Client: The target is plasmid stabilization protein: MKIEWSQPARDDLAQIRAHIAADSPRYARQFSERIIGAVRKLCEFPLIGRKVPEADLDNVRELIFQNYRIIYHVEEHHLFVLSVTHGSRDLTRQSNQPWEIG

The starting antibody Fv, numbered sequentially along each chain, is: VH: EVQLVESGGGLVQPGGSLRLSCAASGFGPDAEEINWVRQAPGKGLEWVGEIEILLGKVTTHYAESVKGRFTISRDDSKNSLYLQMNSLKTEDTAVYYCARFDYTDSSYGSWSPYESPWGQGTTVTVSS VL: DIVMTQTPLSLSVTPGQPASISCKSSQSVVNKKGINFLNWVLQKPGQSPQRLIYEASNRSSGVPDRFSGSGSGTDFTLKISRVEAEDVGVYYCMQDFDWVTFGQGTKLEIK

Predicted starting complex, target first:
Amino acid sequence: MKIEWSQPARDDLAQIRAHIAADSPRYARQFSERIIGAVRKLCEFPLIGRKVPEADLDNVRELIFQNYRIIYHVEEHHLFVLSVTHGSRDLTRQSNQPWEIG
Amino acid sequence: EVQLVESGGGLVQPGGSLRLSCAASGFGPDAEEINWVRQAPGKGLEWVGEIEILLGKVTTHYAESVKGRFTISRDDSKNSLYLQMNSLKTEDTAVYYCARFDYTDSSYGSWSPYESPWGQGTTVTVSS
Amino acid sequence: DIVMTQTPLSLSVTPGQPASISCKSSQSVVNKKGINFLNWVLQKPGQSPQRLIYEASNRSSGVPDRFSGSGSGTDFTLKISRVEAEDVGVYYCMQDFDWVTFGQGTKLEIK
Repeated sequence: MKIEWSQPARDDLAQIRAHIAADSPRYARQFSERIIGAVRKLCEFPLIGRKVPEADLDNVRELIFQNYRIIYHVEEHHLFVLSVTHGSRDLTRQSNQPWEIG
Repeated sequence: EVQLVESGGGLVQPGGSLRLSCAASGFGPDAEEINWVRQAPGKGLEWVGEIEILLGKVTTHYAESVKGRFTISRDDSKNSLYLQMNSLKTEDTAVYYCARFDYTDSSYGSWSPYESPWGQGTTVTVSS
Repeated sequence: DIVMTQTPLSLSVTPGQPASISCKSSQSVVNKKGINFLNWVLQKPGQSPQRLIYEASNRSSGVPDRFSGSGSGTDFTLKISRVEAEDVGVYYCMQDFDWVTFGQGTKLEIK
């Protein structure tokens, strides 16, 4: 199983890190590494995340890490991280949803 | 397992330059953090700076005592990190360590319990 | 920079007796989640440093339970309940809340 990170997901993680780093650079780094580690565990169990409630797609899943939603797309041999977003965020109100092509 | 080995130390004149290497093994490809720490003869530990790599993005930070003179970088092979030291002063004389200060939270990754390794150090002497 | 001040700077202890080292930071090293970014590092003679305690009170892997850390905010203590010969070395407190700074070190010797 191959894991890839979309550019939006990389940007999301960078923003989360920058936000936490205003309080503590060390904690921001630890938190970012734990998110990356959680995504790596999906190689063994890619369907362990639940279906994203806002998406009507069986292969768009989310793994919850503390207050963050790690949104990913599952294919036969490929896992694509689409977004890392705060759990309170309503993705149905965004102009571009993470699971949409474009 | 994570291992760190420093090299490149030596004797250099004030105002000179020297590049230290930190060979790192056992790190994951997506996230890495390495610190440089120095210890002057008979003195305590002093943090020099940090390099962080997160999903290909590189950031660095430096202690005020070395800012503008020292640069931490990573080679394209991702096997070695460098400490480029310019405009060296006698007070830069020290043993230089590379070290990882982060610690692994195994609750999400039983695959890689990480210890906080320090290298064995490499000696820099700045003297006329 | 956050200044870390250790006391005492030197300590001579009879084997089997307790030891205590104080560390004070010039600014708080606790984050909004209540985590204290305070570490204790030991450098044994002729060796590289090693971390003993992280987040003020958590022992690193392999560190004996006779080592304990306590404190919060700006005032921290490392205690060794029963000093052994292998505990000889220099102990540093280290904050990693706002980058990294070390205390001056405390040299522990056996009397």

Consultant: All structures and binding effects here come from computation rather than measurement.

Client: The first design makes heavy-chain E52W, replacing a glutamate that forms salt bridges with target R17 and R29. What happens?

Consultant: Predicted binding is about the same, so the start remains the incumbent. Tryptophan lies against target R17, R29 and S32 and hydrogen-bonds to target E33. That may offset the lost salt bridges, which include one from heavy-chain E33 to target R29.

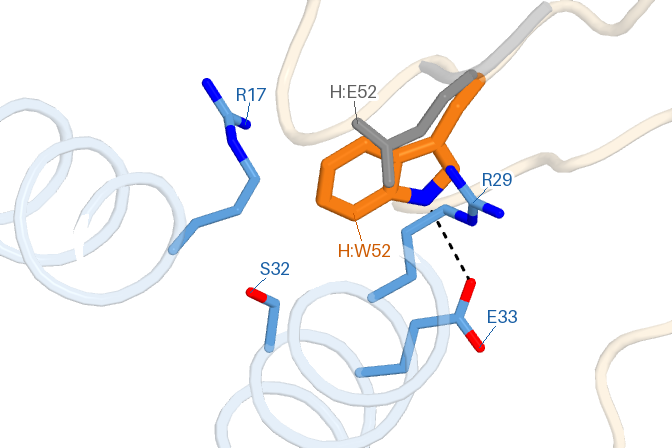
Heavy-chain E52W, with the old side chain gray, the new one orange, and target R17, R29, S32 and E33 blue. Throughout, dashed lines are the polar contacts of just the one model drawn; a bond that most other predictions lack is treated as absent in the text.

Client: And light-chain N31Y? The asparagine only grazes target D23, S24 and Y27.

Consultant: This is a better predicted binder and becomes the incumbent. Tyrosine rests against all three and target I20, although light-chain K32 and K33 lose their contacts. A larger, less polar side chain probably covers this patch better.

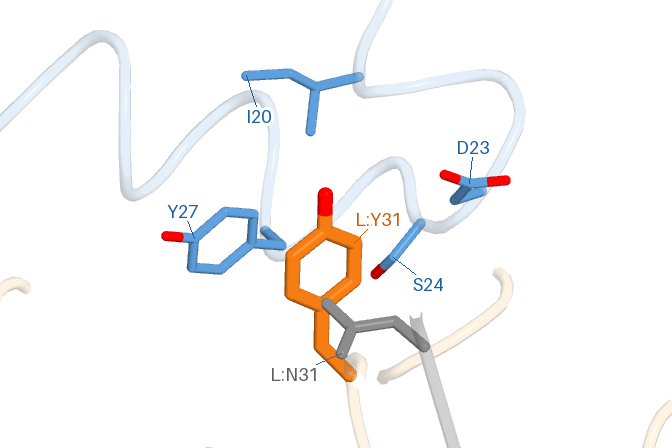
Light-chain N31Y beside target I20, D23, S24 and Y27.

Client: What about heavy-chain S110D/light-chain Y31M? The serine has no lasting target contact, and the tyrosine covers that patch.

Consultant: Expected binding hardly changes, and the incumbent stays. The aspartate makes no lasting contact either, while methionine still meets target D23 and Y27. An aromatic ring may therefore be optional, though the paired edit clouds the comparison.

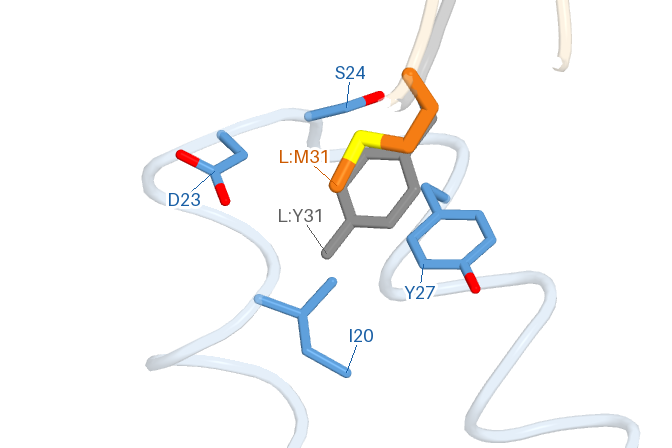
Light-chain Y31M with target I20, D23, S24 and Y27.

Client: Light-chain W99 rests on target P25. How does W99G fare?

Consultant: It is expected to be a weaker binder. Glycine loses the proline contact and only brushes target R26. Heavy-chain E50 gains a salt bridge to that arginine, apparently too little to replace a broad ring against proline.

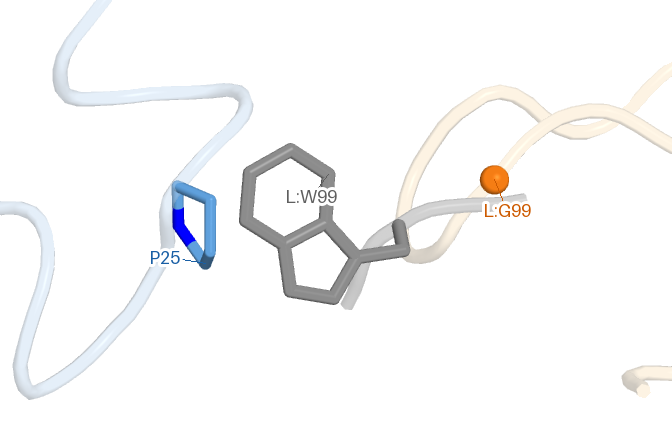
Light-chain W99G beside target P25.

Client: Light-chain D96N changes an aspartate that forms a salt bridge with target R26. What is the result?

Consultant: A poorer predicted binder. Asparagine still touches the arginine, but the salt bridge goes, as does a backbone hydrogen bond between light-chain F97 and target S24. Since the size is nearly unchanged, the missing charge is the likely cause.

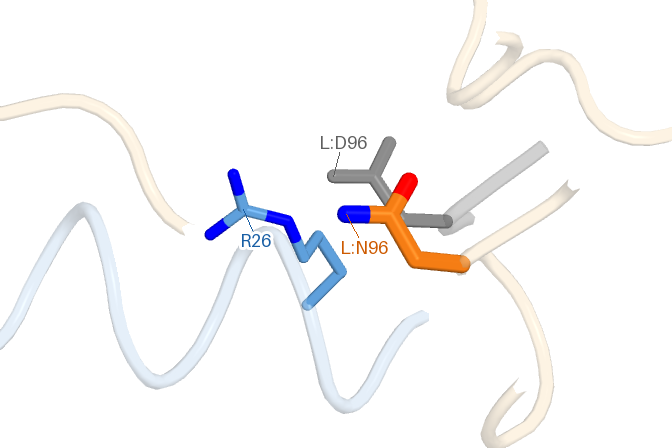
Light-chain D96N beside target R26.

Client: In CDR-H3, heavy-chain T104 hydrogen-bonds to target E33. What does T104Y do?

Consultant: The design is expected to be a stronger binder and takes over as the incumbent. Tyrosine gives up the hydrogen bond and lies along target E33 and R34. Its ring plausibly gains more by covering those long side chains.

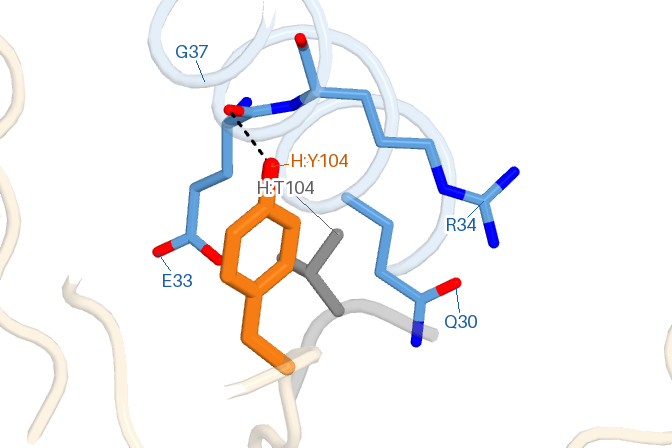
Heavy-chain T104Y with target Q30, E33, R34 and G37.

Client: How about heavy-chain F101Y/Y108D? The old residues make glancing contact with target R26 and K41, respectively.

Consultant: Together they give a poorer predicted binder. Heavy-chain Y101 gains a backbone hydrogen bond with target R26, but the aspartate finds no stable partner, and heavy-chain Y104 loses target E33 and R34. The loop may shift, and neither edit can be blamed alone.

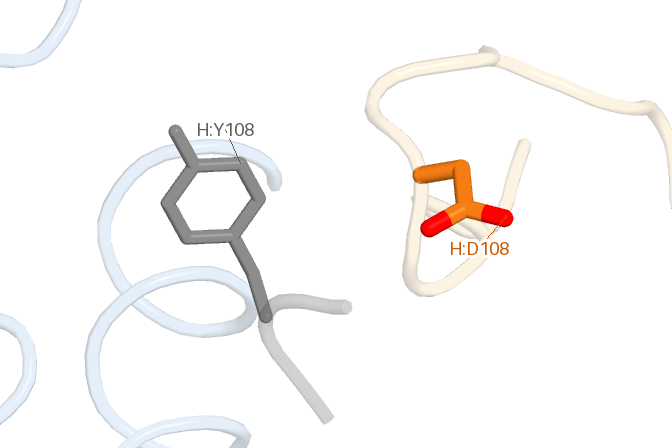
Heavy-chain Y108D, with the old binder laid onto the new pose and no target residue close enough to draw.

Client: Consider heavy-chain Y104W/light-chain Y31N. In the incumbent, the first tyrosine touches target E33 and R34, and the second touches target D23, S24 and Y27.

Consultant: That design is expected to be a weaker binder. Tryptophan keeps both contacts and adds target G37, while asparagine only skims target D23 and Y27. Undoing the earlier light-chain gain is a plausible cause, but tryptophan's own effect is not isolated.

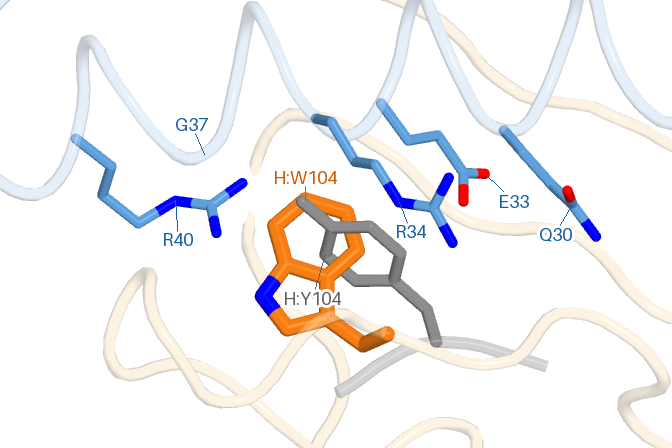
Heavy-chain Y104W with target Q30, E33, R34, G37 and R40.

Client: Heavy-chain N35, in CDR-H1, has no consistent target contact. What comes of N35Y?

Consultant: It is a far poorer predicted binder. Tyrosine touches and hydrogen-bonds to target R26, which does not explain the drop. Heavy-chain E33 also ends up near target E33, so repulsion or crowding by the ring might contribute.

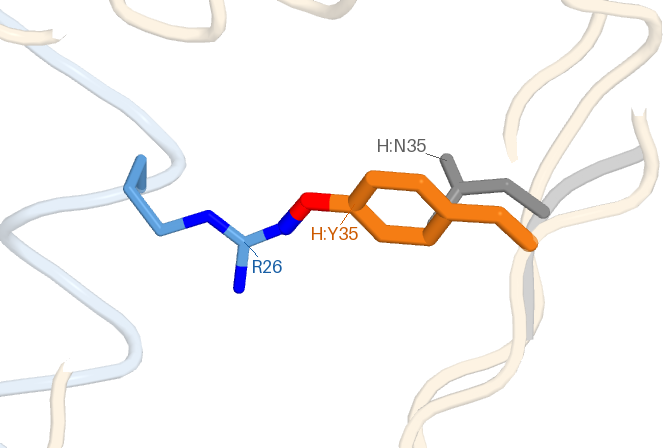
Heavy-chain N35Y beside target R26.

Client: And heavy-chain L55T? This CDR-H2 leucine nestles against target W5, L13 and I36, with a backbone hydrogen bond to target R10.

Consultant: The design is expected to be a much weaker binder. It cannot be placed reliably on the target, so its contacts are unknown. Threonine is probably too small and polar for that hydrophobic patch.

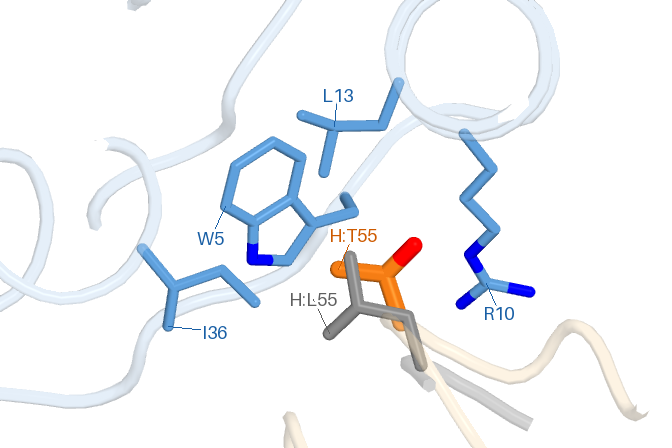
Heavy-chain L55T with target W5, R10, L13 and I36.

Client: Light-chain D96Y again replaces the aspartate paired with target R26. How does it compare with the incumbent?

Consultant: It comes out as a poorer predicted binder. Tyrosine contacts the arginine and makes a backbone hydrogen bond with it, but the salt bridge disappears and light-chain F97 loses target S24. Both neutral replacements suggest that the negative charge matters.

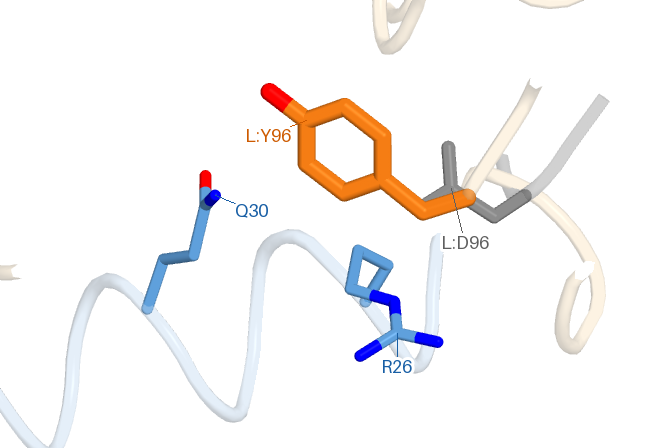
Light-chain D96Y with target R26 and Q30.

Client: What about heavy-chain G109L, at a CDR-H3 glycine with no persistent target contact?

Consultant: This one is expected to be a weaker binder. Leucine does not engage the target either, so contacts offer no explanation. The loop may need glycine's flexibility or small size.

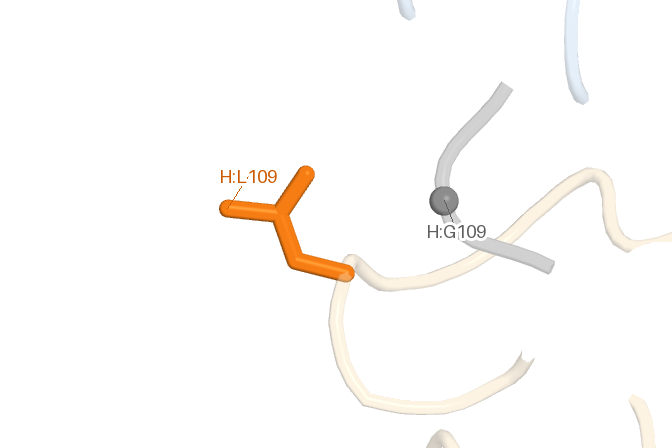
Heavy-chain G109L, with the old binder laid onto the new pose and no target residue near enough to show.

Client: Light-chain I35 leans on target Y27. What follows from I35S?

Consultant: It is about as good a predicted binder, and the incumbent stays. Serine loses that contact, and heavy-chain E33 loses its salt bridge to target R26. New contacts may compensate: light-chain E55 hydrogen-bonds to target Q30, and heavy-chain D30 meets target I36.

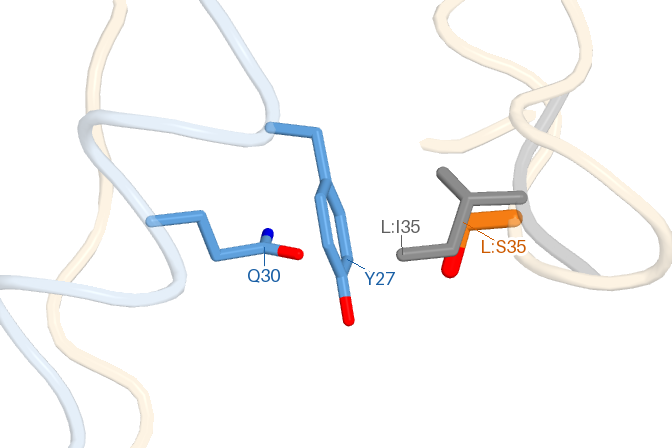
Light-chain I35S with target Y27 and Q30.

Client: How does heavy-chain E52D/light-chain F37Y do? The glutamate pairs with target R17 and R29, and the phenylalanine touches target R26, Y27 and Q30.

Consultant: The pair yields a better predicted binder, which becomes the incumbent. Aspartate keeps both salt bridges, while tyrosine keeps the ring's contacts and adds a hydrogen bond to target Q30. Heavy-chain L54 also trades target S32 for R17. The added hydroxyl or the shorter acid could be helping, but their effects cannot be separated.

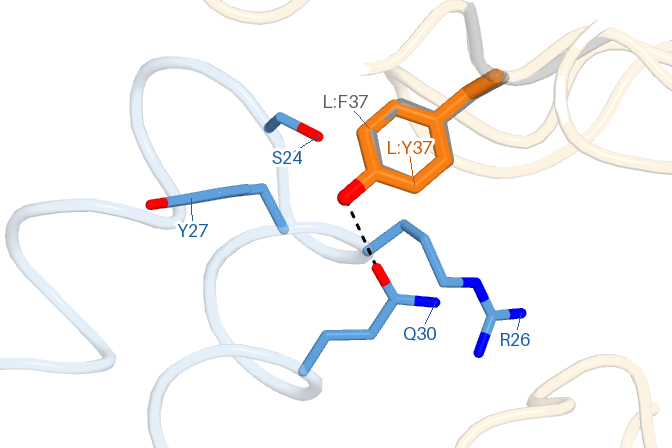
Light-chain F37Y with target S24, R26, Y27 and Q30.

Client: And light-chain V30E, where the CDR-L1 valine has no regular contact with the target?

Consultant: Predicted binding is essentially unchanged, so the edit is not kept. Glutamate finds no steady partner either, which probably explains why its charge adds little.

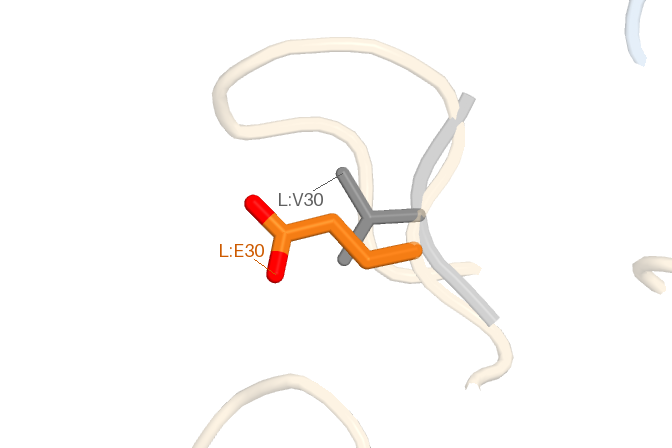
Light-chain V30E, with no target residue close enough to draw.

Client: Which design is best overall?

Consultant: The incumbent, carrying heavy-chain E52D/T104Y and light-chain N31Y/F37Y, is expected to be a far stronger binder than the start, with moderate confidence in its modelled interface. Its sequence is: VH: EVQLVESGGGLVQPGGSLRLSCAASGFGPDAEEINWVRQAPGKGLEWVGEIDILLGKVTTHYAESVKGRFTISRDDSKNSLYLQMNSLKTEDTAVYYCARFDYYDSSYGSWSPYESPWGQGTTVTVSS VL: DIVMTQTPLSLSVTPGQPASISCKSSQSVVYKKGINYLNWVLQKPGQSPQRLIYEASNRSSGVPDRFSGSGSGTDFTLKISRVEAEDVGVYYCMQDFDWVTFGQGTKLEIK

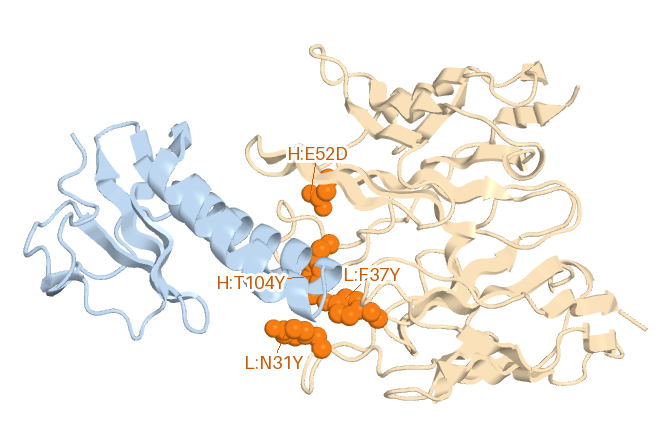
The whole final complex, with the target pale blue, the binder pale orange and the side chains that differ from the start as orange spheres.

Client: So what does this target want from a binder?

Consultant: The predictions favor acids facing its arginines, most clearly light-chain D96 at target R26. Heavy-chain D30, E33, D52 and D102 also form salt bridges, though position 52 tolerates tryptophan.

They also favor hydrophobic bulk: heavy-chain L55 against target W5, L13 and I36, light-chain W99 against target P25, and tyrosine or perhaps methionine at light-chain 31 against target Y27. Tyrosine suits heavy-chain 104, beside target R34. It also appears to suit light-chain 37, beside target Q30, at least together with heavy-chain E52D.

They argue against neutralizing light-chain D96, shrinking heavy-chain L55 or light-chain W99, and adding bulk at heavy-chain N35 or G109, even though those two make no steady target contact.